# Shaping a nanobody against shikimate kinase

The target is shikimate kinase from Mobiluncus mulieris.

Target sequence: MMASHLALVSLPGAHLVDLARLLGERSGWPVIEVHEAADLLKADLTQPGIWVLPSNILETPVANRVEEFQVEGGRLIFVSMTWEDSWKAATAGMAPHESGLPWRATYRQLARERMRCLRKLADSEVSGNGTLAEVADRIEAEFGGKPV

Starting nanobody, numbered sequentially along the chain: QVQLVESGGGLVQAGGSLRLSCAVSGRTDDSFVLGWFRQAPGKEREFVAGIGWYDDSSYVADSAKGRFTISRDNAKNSVYLQMDSLKPEDTALYYCAALDIFRTPRGVSADGYDYWGQGTQVTVSS

Co-folded model of the target and the binder:
């Protein structure tokens, strides 16, 4: 049984790659970024590391692969955030004419639904509030202080 | 993968009406927005109207406000564009397109839309 591989998931804008890199530096584990949810269909789920998952992992067949990861001893952690912070991060750097403003209400509704579902799928939830180091400390506490 | 198929285009007299349909098939994602774009000869694609796949939010571009209405029928996996009071300047190839709002929440830019139909021609005669 693999003692330590974990996956991080949140809404867009949670800085999960930066968080995973910090955890990797502390633990010596590689960071495995999954850029598209479909890439999970062919991924080697037994590979140890700190996996970063996109948020659209709730529908079959991708959801089945996430469950396989969990059955194989991997832990899925939902790093929580508000929909407002996610929206702000996702729209940062856009010129005003490129703004997604017509879809802000849609984003809110979907983000709230997505977070509710991710909370149900995940093995644990860790607040994403604070500095990356503070969030990393919370994740390490979930593993008894030794995520690797 | 999402597949989009437009229908309902045709030739119509100025002042007339048409209803365009976009049939959506393949993998569904609750974060998708469906939009209608149009492209007249020699011009760039322009946003016409859009609707959230799983909510009641919709938006119609200023050039079409009051004349065009967008709607959705989830039982038929379809999005519709009702076009009333058509003018010759509405003549264009009309495309259905989809974007994943969590990937990029661009509202009206064609660059943000990852999936496109083949288009259906609307021709409005004088």
């Amino acid at each position: 049984m693999m003692a330590s591989h974990l996956a991080l998931v949140s809404l867009p804008g949670a800085h999960l790659v930066d968080l995973a890199r910090l955890l990797g530096e502390r633990s010596g584990w590689p960071v495995i970024e999954v850029h598209e949810a479909a890439d999970l269909l062919k991924a080697d789920l037994t590979q140890p590391g700190i996996w970063v998952l996109p948020s659209n992992i709730l529908e079959t067949p991708v959801a089945n692969r996430v469950e396989e990861f969990q059955v194989e001893g991997g832990r899925l952690i939902f790093v929580s955030m508000t929909w407002e912070d996610s929206w702000k991060a996702a729209t940062a750097g856009m010129a005003p004419h490129e703004s997604g403003l017509p879809w802000r209400a849609t984003y809110r509704q979907l983000a709230r639904e997505r977070m509710r579902c991710l909370r149900k799928l995940a093995d644990s939830e860790v607040s994403g509030n604070g500095t990356l180091a503070e969030v990393a400390d919370r994740i390490e506490a979930e593993f008894g202080g030794k995520p690797v | 993968q999402v597949q989009l198929v437009e229908s309902g285009g045709g030739l119509v007299q100025a002042g007339g009406s048409l209803r365009l349909s976009c049939a959506v098939s393949g993998r569904t994602d609750d974060s998708f927005v469906l939009g209608w774009f149009r492209q007249a000869p020699g011009k760039e694609r322009e946003f016409v109207a859009g609707i959230g796949w799983y909510d009641d939010s919709s938006y119609v571009a200023d050039s079409a406000k009051g004349r065009f209405t967008i709607s959705r029928d989830n039982a038929k996996n379809s999005v519709y564009l009702q076009m009333d009071s058509l003018k010759p300047e509405d003549t264009a190839l009309y495309y259905c397109a989809a974007l994943d709002i969590f990937r990029t929440p661009r509202g009206v830019s064609a660059d943000g839309y990852d999936y496109w139909g083949q288009g259906t021609q609307v021709t409005v005669s004088s």

All structures and changes in binding here come from computation, not experiment.

## The CDR loops

Q: The starting nanobody is our template. Its CDR1 Asp29 forms a salt bridge with target Arg114, and its CDR3 Pro105 rests against target Trp87, Ala90 and Met94. What do the replacements D29S and P105V do?

A: Predicted binding is reduced. The nanobody docks differently, with Ser29 grazing target Glu59 and Val105 grazing His35. Losing the salt bridge may help unseat it, but either replacement could be responsible.

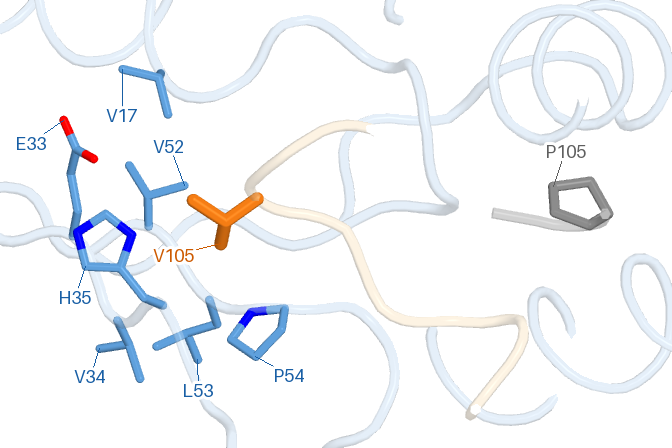
P105V near target Val34 and His35, with the old binder overlaid on the new pose (old side chain gray, new orange, target blue). Only one of the repeated predictions is pictured each time, with dashes for its possible hydrogen bonds; the text follows the consensus of the predictions, so the two can differ.

Q: In CDR1, Thr28 brushes target Glu59, and Ser31 brushes Leu110 and Arg114. Is there room for T28Y and S31F?

A: Predicted affinity decreases sharply, and no reliable pose emerges. Two large rings may crowd an edge that accommodates small side chains.

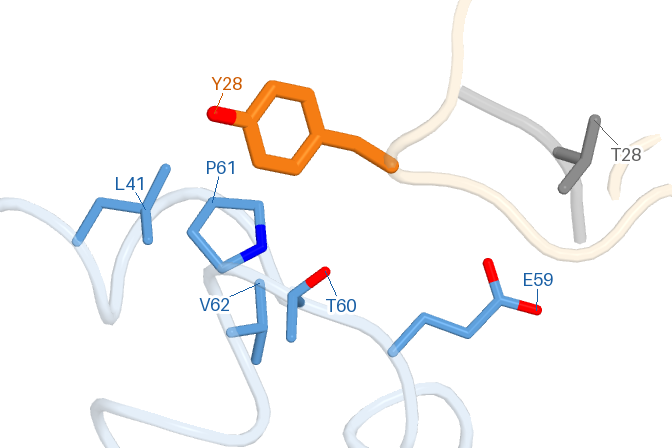
T28Y overlaid on the earlier pose, near target Glu59 and Pro61.

Q: CDR2 Tyr54 just reaches target Gln109, while CDR3 Arg106 lies against Met94. What follows from Y54I and R106S?

A: The design scores far below the template, with no trustworthy placement. A lost ring or a shorter reach toward target Met94 could explain it.

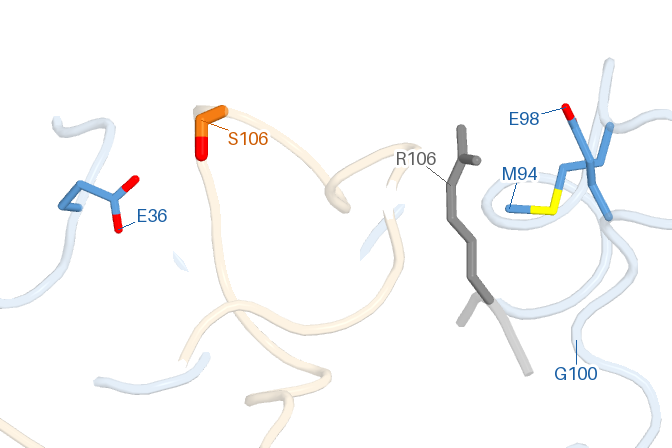
R106S overlaid on the earlier pose, near target Met94 and Glu98.

Q: The nanobody's Val33, Tyr59 and Arg106 contact target Trp103, Pro102 and Met94, respectively. How do V33K, Y59Q and R106F fare?

A: The modelled interface deteriorates badly, leaving the pose uncertain. Burying lysine's charge beside the target tryptophan is one plausible cost.

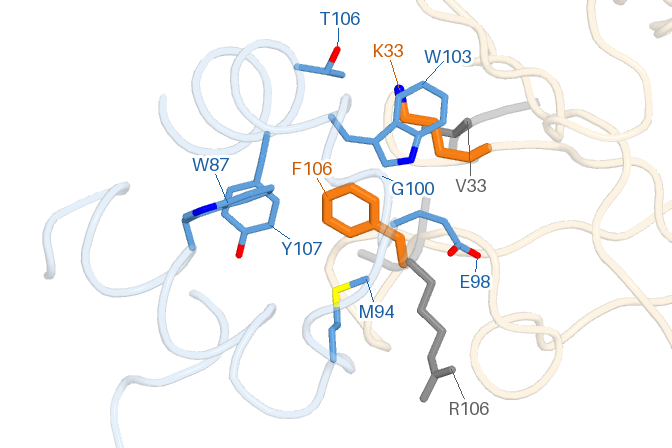
R106F and V33K, with target Met94, Glu98 and Trp103.

## CDR3 and the surface around target Trp103

Q: CDR3 Ile101 nestles against target Trp103, Thr106 and Tyr107, and Tyr113 skims Trp103. What happens with I101M and Y113V?

A: Predicted binding is greatly reduced, and the docking is unresolved. Flexible methionine may fit less snugly than branched isoleucine, or the nanobody's tyrosine may have supported the loop.

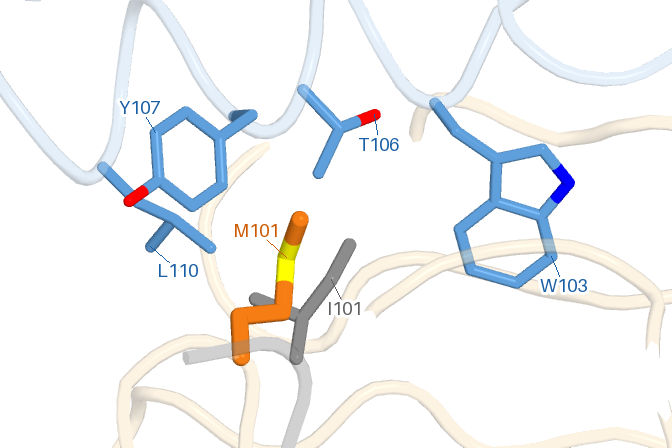
I101M beside target Trp103, Thr106 and Tyr107.

Q: Ile101 sits on that same patch, its neighbour Asp100 has no steady target contact, and CDR2 Tyr59 meets target Pro102. What about Y59H, D100N and I101V?

A: Predicted affinity decreases. Without a dependable pose, we can only suspect that the smaller histidine and valine cover too little surface.

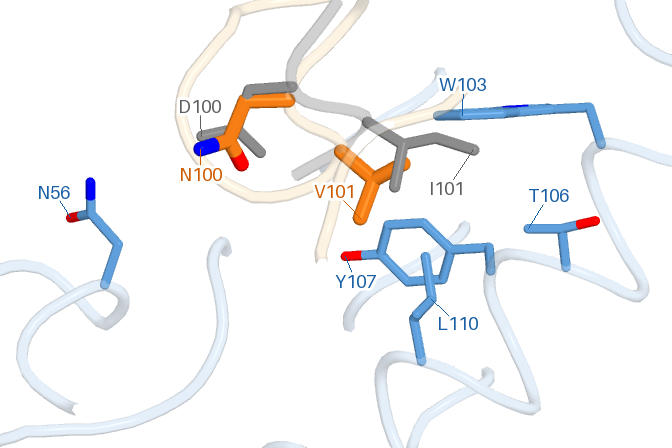
I101V and D100N, with target Asn56, Trp103 and Tyr107.

Q: Return to the nanobody's Asp29, paired with target Arg114, and Pro105, against target Trp87, Ala90 and Met94. What do D29N and P105G bring?

A: This round scores below the template and yields no convincing pose. Glycine offers no side chain to the hydrophobic patch and may loosen CDR3, while asparagine gives up the charge.

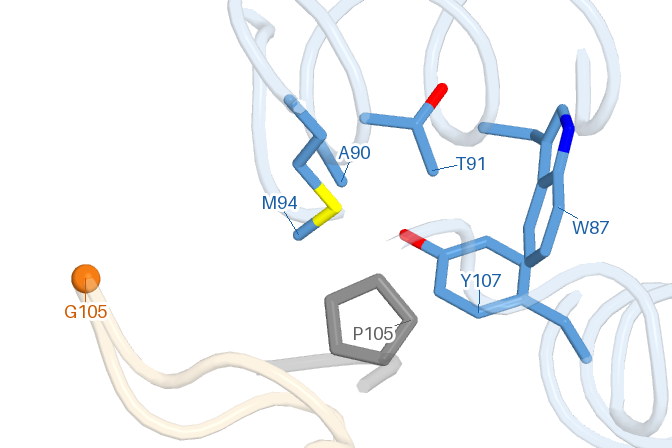
P105G overlaid on the earlier pose, near target Trp87, Ala90 and Met94.

## CDR2 and the flanking contacts

Q: In CDR2, Asp56 has no lasting target contact, and Ser57 hydrogen-bonds to target Thr106. What is the effect of D56G and S57A?

A: Predicted binding is improved, and this design becomes the template. Gly56 still makes no steady contact, and Ala57 only brushes target Trp103 and Thr106. Elsewhere, the nanobody's Asp29 gains packing and a hydrogen bond with target Asn56. The local contacts do not explain the gain; perhaps glycine lets CDR2 turn more comfortably.

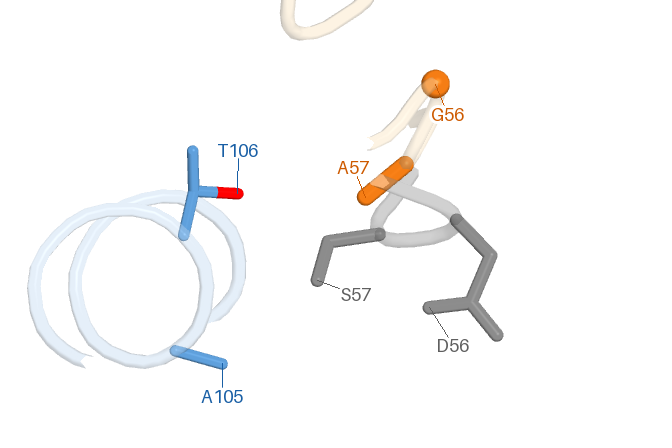
S57A and D56G near target Ala105 and Thr106.

Q: CDR1 Asp30 contacts target Leu110 and forms a salt bridge with Arg114. In CDR3, Arg106 meets target Met94, and the Gly107 backbone hydrogen-bonds to Trp103. Where do D30N, R106N and G107N lead?

A: The modelled interface deteriorates. Asn106 keeps target Met94, and Asn107 bonds to and lies against Trp103. But Asn30 only grazes target Glu59 and Leu110, and Asp29 loses its packing with target Asn56. The missing salt bridge is a likely contributor.

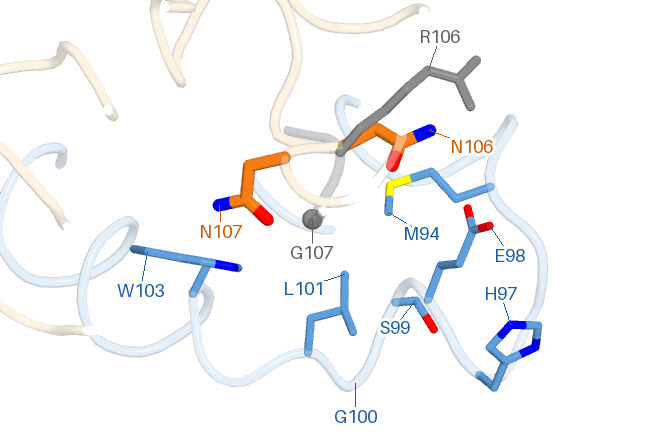
R106N and G107N, with target Met94, Glu98 and Trp103.

Q: The nanobody's Arg27 has no steady partner, Ser31 skims target Leu110 and Arg114, and Tyr54 now lies along target Gln109, Leu110 and Glu113. What comes of R27H, S31N and Y54T?

A: Predicted affinity decreases steeply. His27 brushes target Glu59 and Asn31 hydrogen-bonds to Arg114, but Thr54 loses steady contact, and Asp29 lets go of target Asn56 and Arg114. One new hydrogen bond probably cannot repay a lost ring and salt bridge.

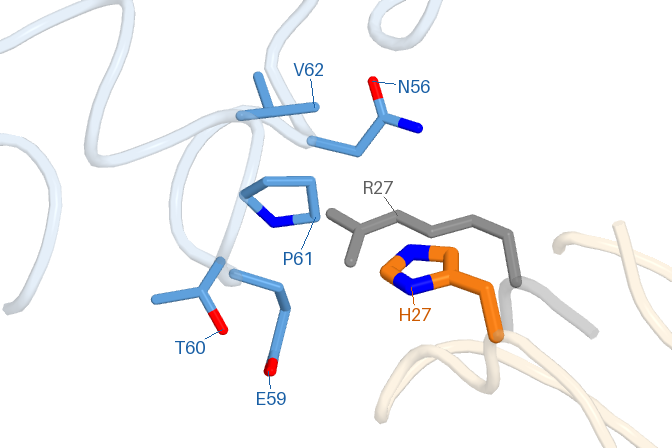
R27H near target Asn56 and Glu59.

## The target helices

Q: The nanobody's Val33 contacts target Trp103, Tyr54 covers target Gln109, Leu110 and Glu113, and Thr104 grazes Met94. How do V33T, Y54Q and T104L compare?

A: They score far below the template, with no credible pose. Threonine and glutamine may be too polar for surfaces previously met by a hydrocarbon and a ring.

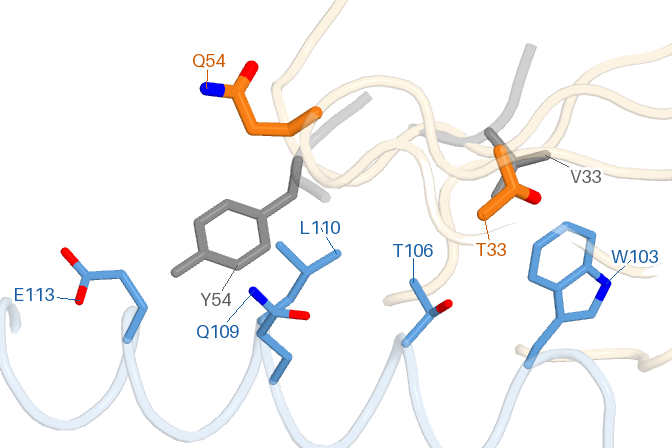
Y54Q and V33T, with target Trp103, Gln109 and Leu110.

Q: Val33 and Tyr54 have those same partners, and CDR3 Pro105 touches target Trp87, Ala90, Thr91 and Met94. What about V33I, Y54F and P105V?

A: Predicted affinity increases, and the template now carries these replacements too. Ile33 keeps target Trp103, and Phe54 keeps Gln109 and Leu110. Val105 trades target Thr91 for Gly100 and Tyr107, while Asp29 loses target Asn56. Better hydrophobic fit is a reasonable inference, though no single replacement can take credit. P105V also appeared in the opening round, so its companions evidently matter.

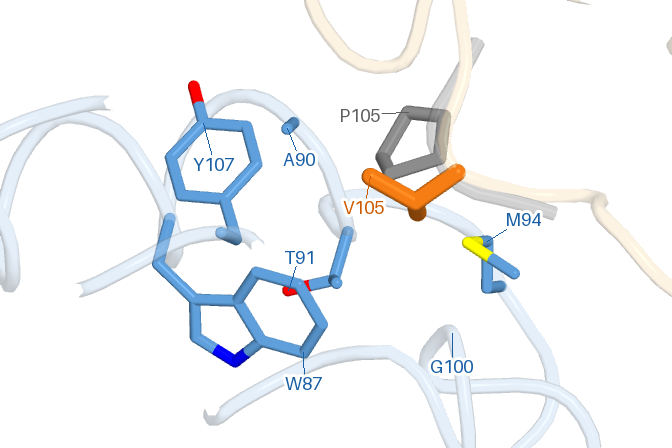
P105V among target Trp87, Ala90, Met94 and Tyr107.

Q: CDR1 Thr28 lightly touches target Glu59, and CDR2 Gly52 lightly touches Trp103. What do T28I and G52T change?

A: Predicted binding is reduced. Ile28 has no steady contact. Thr52 presses against target Trp103 and Thr106, but the nanobody's Asp55 loses its hydrogen bond and packing with Thr106, and Asp29 sits near the like-charged target Glu59. The added bulk may displace CDR2.

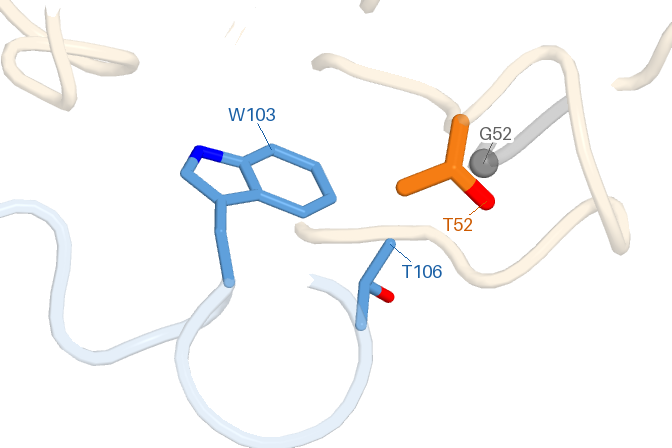
G52T beside target Trp103 and Thr106.

Q: The nanobody's Ser31 skims target Leu110 and Arg114, and Gly52 skims Trp103. Its Arg106 contacts target Met94 and now forms a salt bridge with Glu98. What follows from S31N, G52V and R106L?

A: The modelled interface deteriorates markedly. Asn31 makes only glancing contacts, Val52 meets target Trp103 and Thr106, and Asp29 again lies near target Glu59. Leu106 retains target Met94 but cannot pair with Glu98. That loss, and crowding at position 52, are plausible causes.

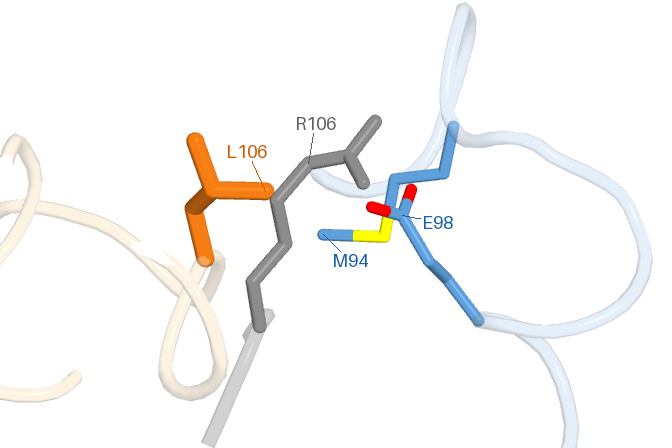
R106L near target Met94 and Glu98.

## CDR3 and its neighbours

Q: Gly50 in CDR2 grazes target Trp103, while CDR3 Phe102 sits among target Pro12, Tyr107, Leu110, Ala111 and Arg114. How do G50V and F102P fare?

A: Predicted binding is greatly reduced, and no pose can be trusted. Proline probably cannot fill the ring's pocket and may bend the loop; valine could add crowding.

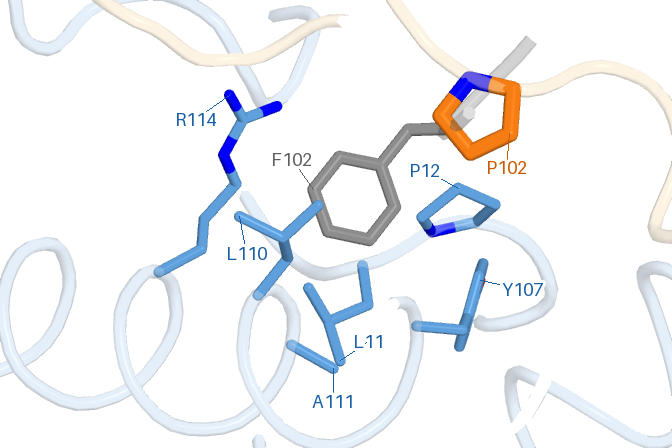
F102P overlaid on the earlier pose, near target Pro12, Tyr107 and Leu110.

Q: The nanobody's Tyr59 lies against target Pro102 and Trp103, and Asp100 brushes target Asn56. What do Y59K and D100E do?

A: The design scores below the template. Lys59 keeps only target Trp103, and Glu100 hydrogen-bonds to Asn56. The pose shifts: Ser31 bonds to target Arg114, Ile33 reaches target Pro102, and Phe102 makes a backbone hydrogen bond with target Asn56. However, Val105 leaves target Trp87, Ala90 and Met94, which likely outweighs those gains.

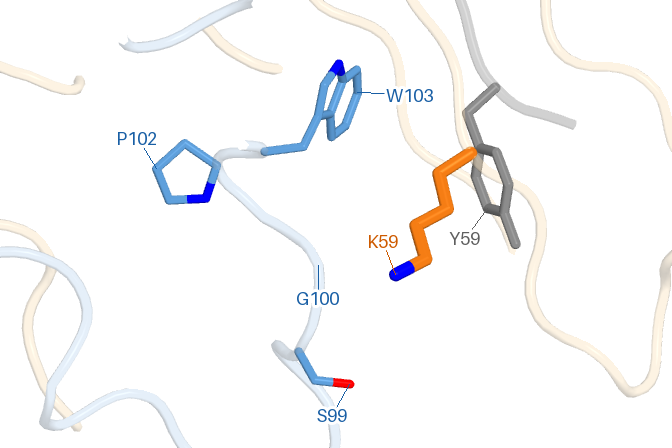
Y59K beside target Pro102 and Trp103.

Q: The nanobody's Asp29 engages target Glu59 and Arg114, Phe54 covers target Gln109 and Leu110, and Val105 contacts target Trp87, Ala90, Met94, Gly100 and Tyr107. What about D29N, F54Y and V105F?

A: Predicted binding is essentially unchanged, so the template stays. Asn29 loses steady contact, Tyr54 keeps the same partners, and Phe105 meets target Trp87, Met94, Leu101 and Trp103. Arg106 leaves target Met94, while Ala57 and Tyr59 gain contacts along target Leu101 to Trp103. Gains may offset losses, and Asp29's salt bridge appears dispensable here.

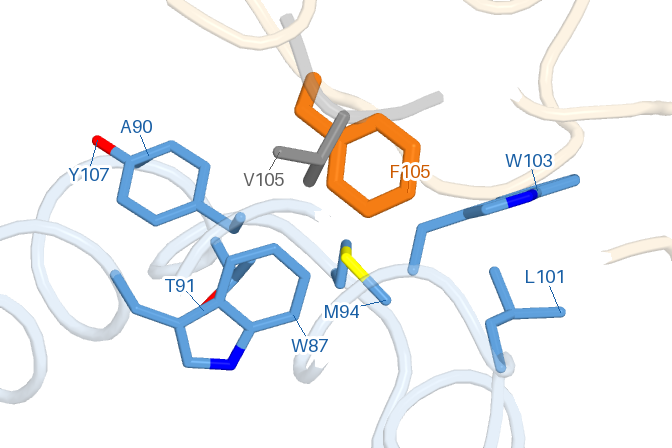
V105F among target Trp87, Met94, Leu101 and Trp103.

## What the target asks of a binder

The best design carries V33I, Y54F, D56G, S57A and P105V. It scores far above the start, with moderate confidence in its modelled interface.

Final nanobody: QVQLVESGGGLVQAGGSLRLSCAVSGRTDDSFILGWFRQAPGKEREFVAGIGWFDGASYVADSAKGRFTISRDNAKNSVYLQMDSLKPEDTALYYCAALDIFRTVRGVSADGYDYWGQGTQVTVSS

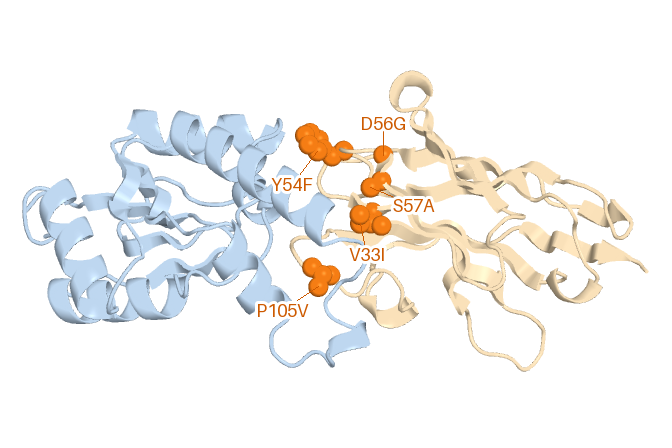
The final complex, target pale blue and binder pale orange, with changed side chains as orange spheres.

Since replacements came in groups, individual preferences remain inferences. The predictions favor a hydrophobic centre: nanobody Ile33 against target Trp103, Ile101 against Thr106 and Tyr107, and Phe102 in the pocket by Pro12 and Leu110. They also favor aromatic rings at nanobody positions 54 and 59, and valine or phenylalanine at 105, facing target Trp87 and Met94.

Around that centre, they favor nanobody Arg106 near target Glu98, Asp55 bonding to target Thr106, and acidic CDR1 residues near target Arg114, with small residues at nanobody positions 56 and 57. They argue against polar replacements at 33 and 54, bulk at 28, 31, 50 and 52, and trading hydrophobic packing for extra hydrogen bonds.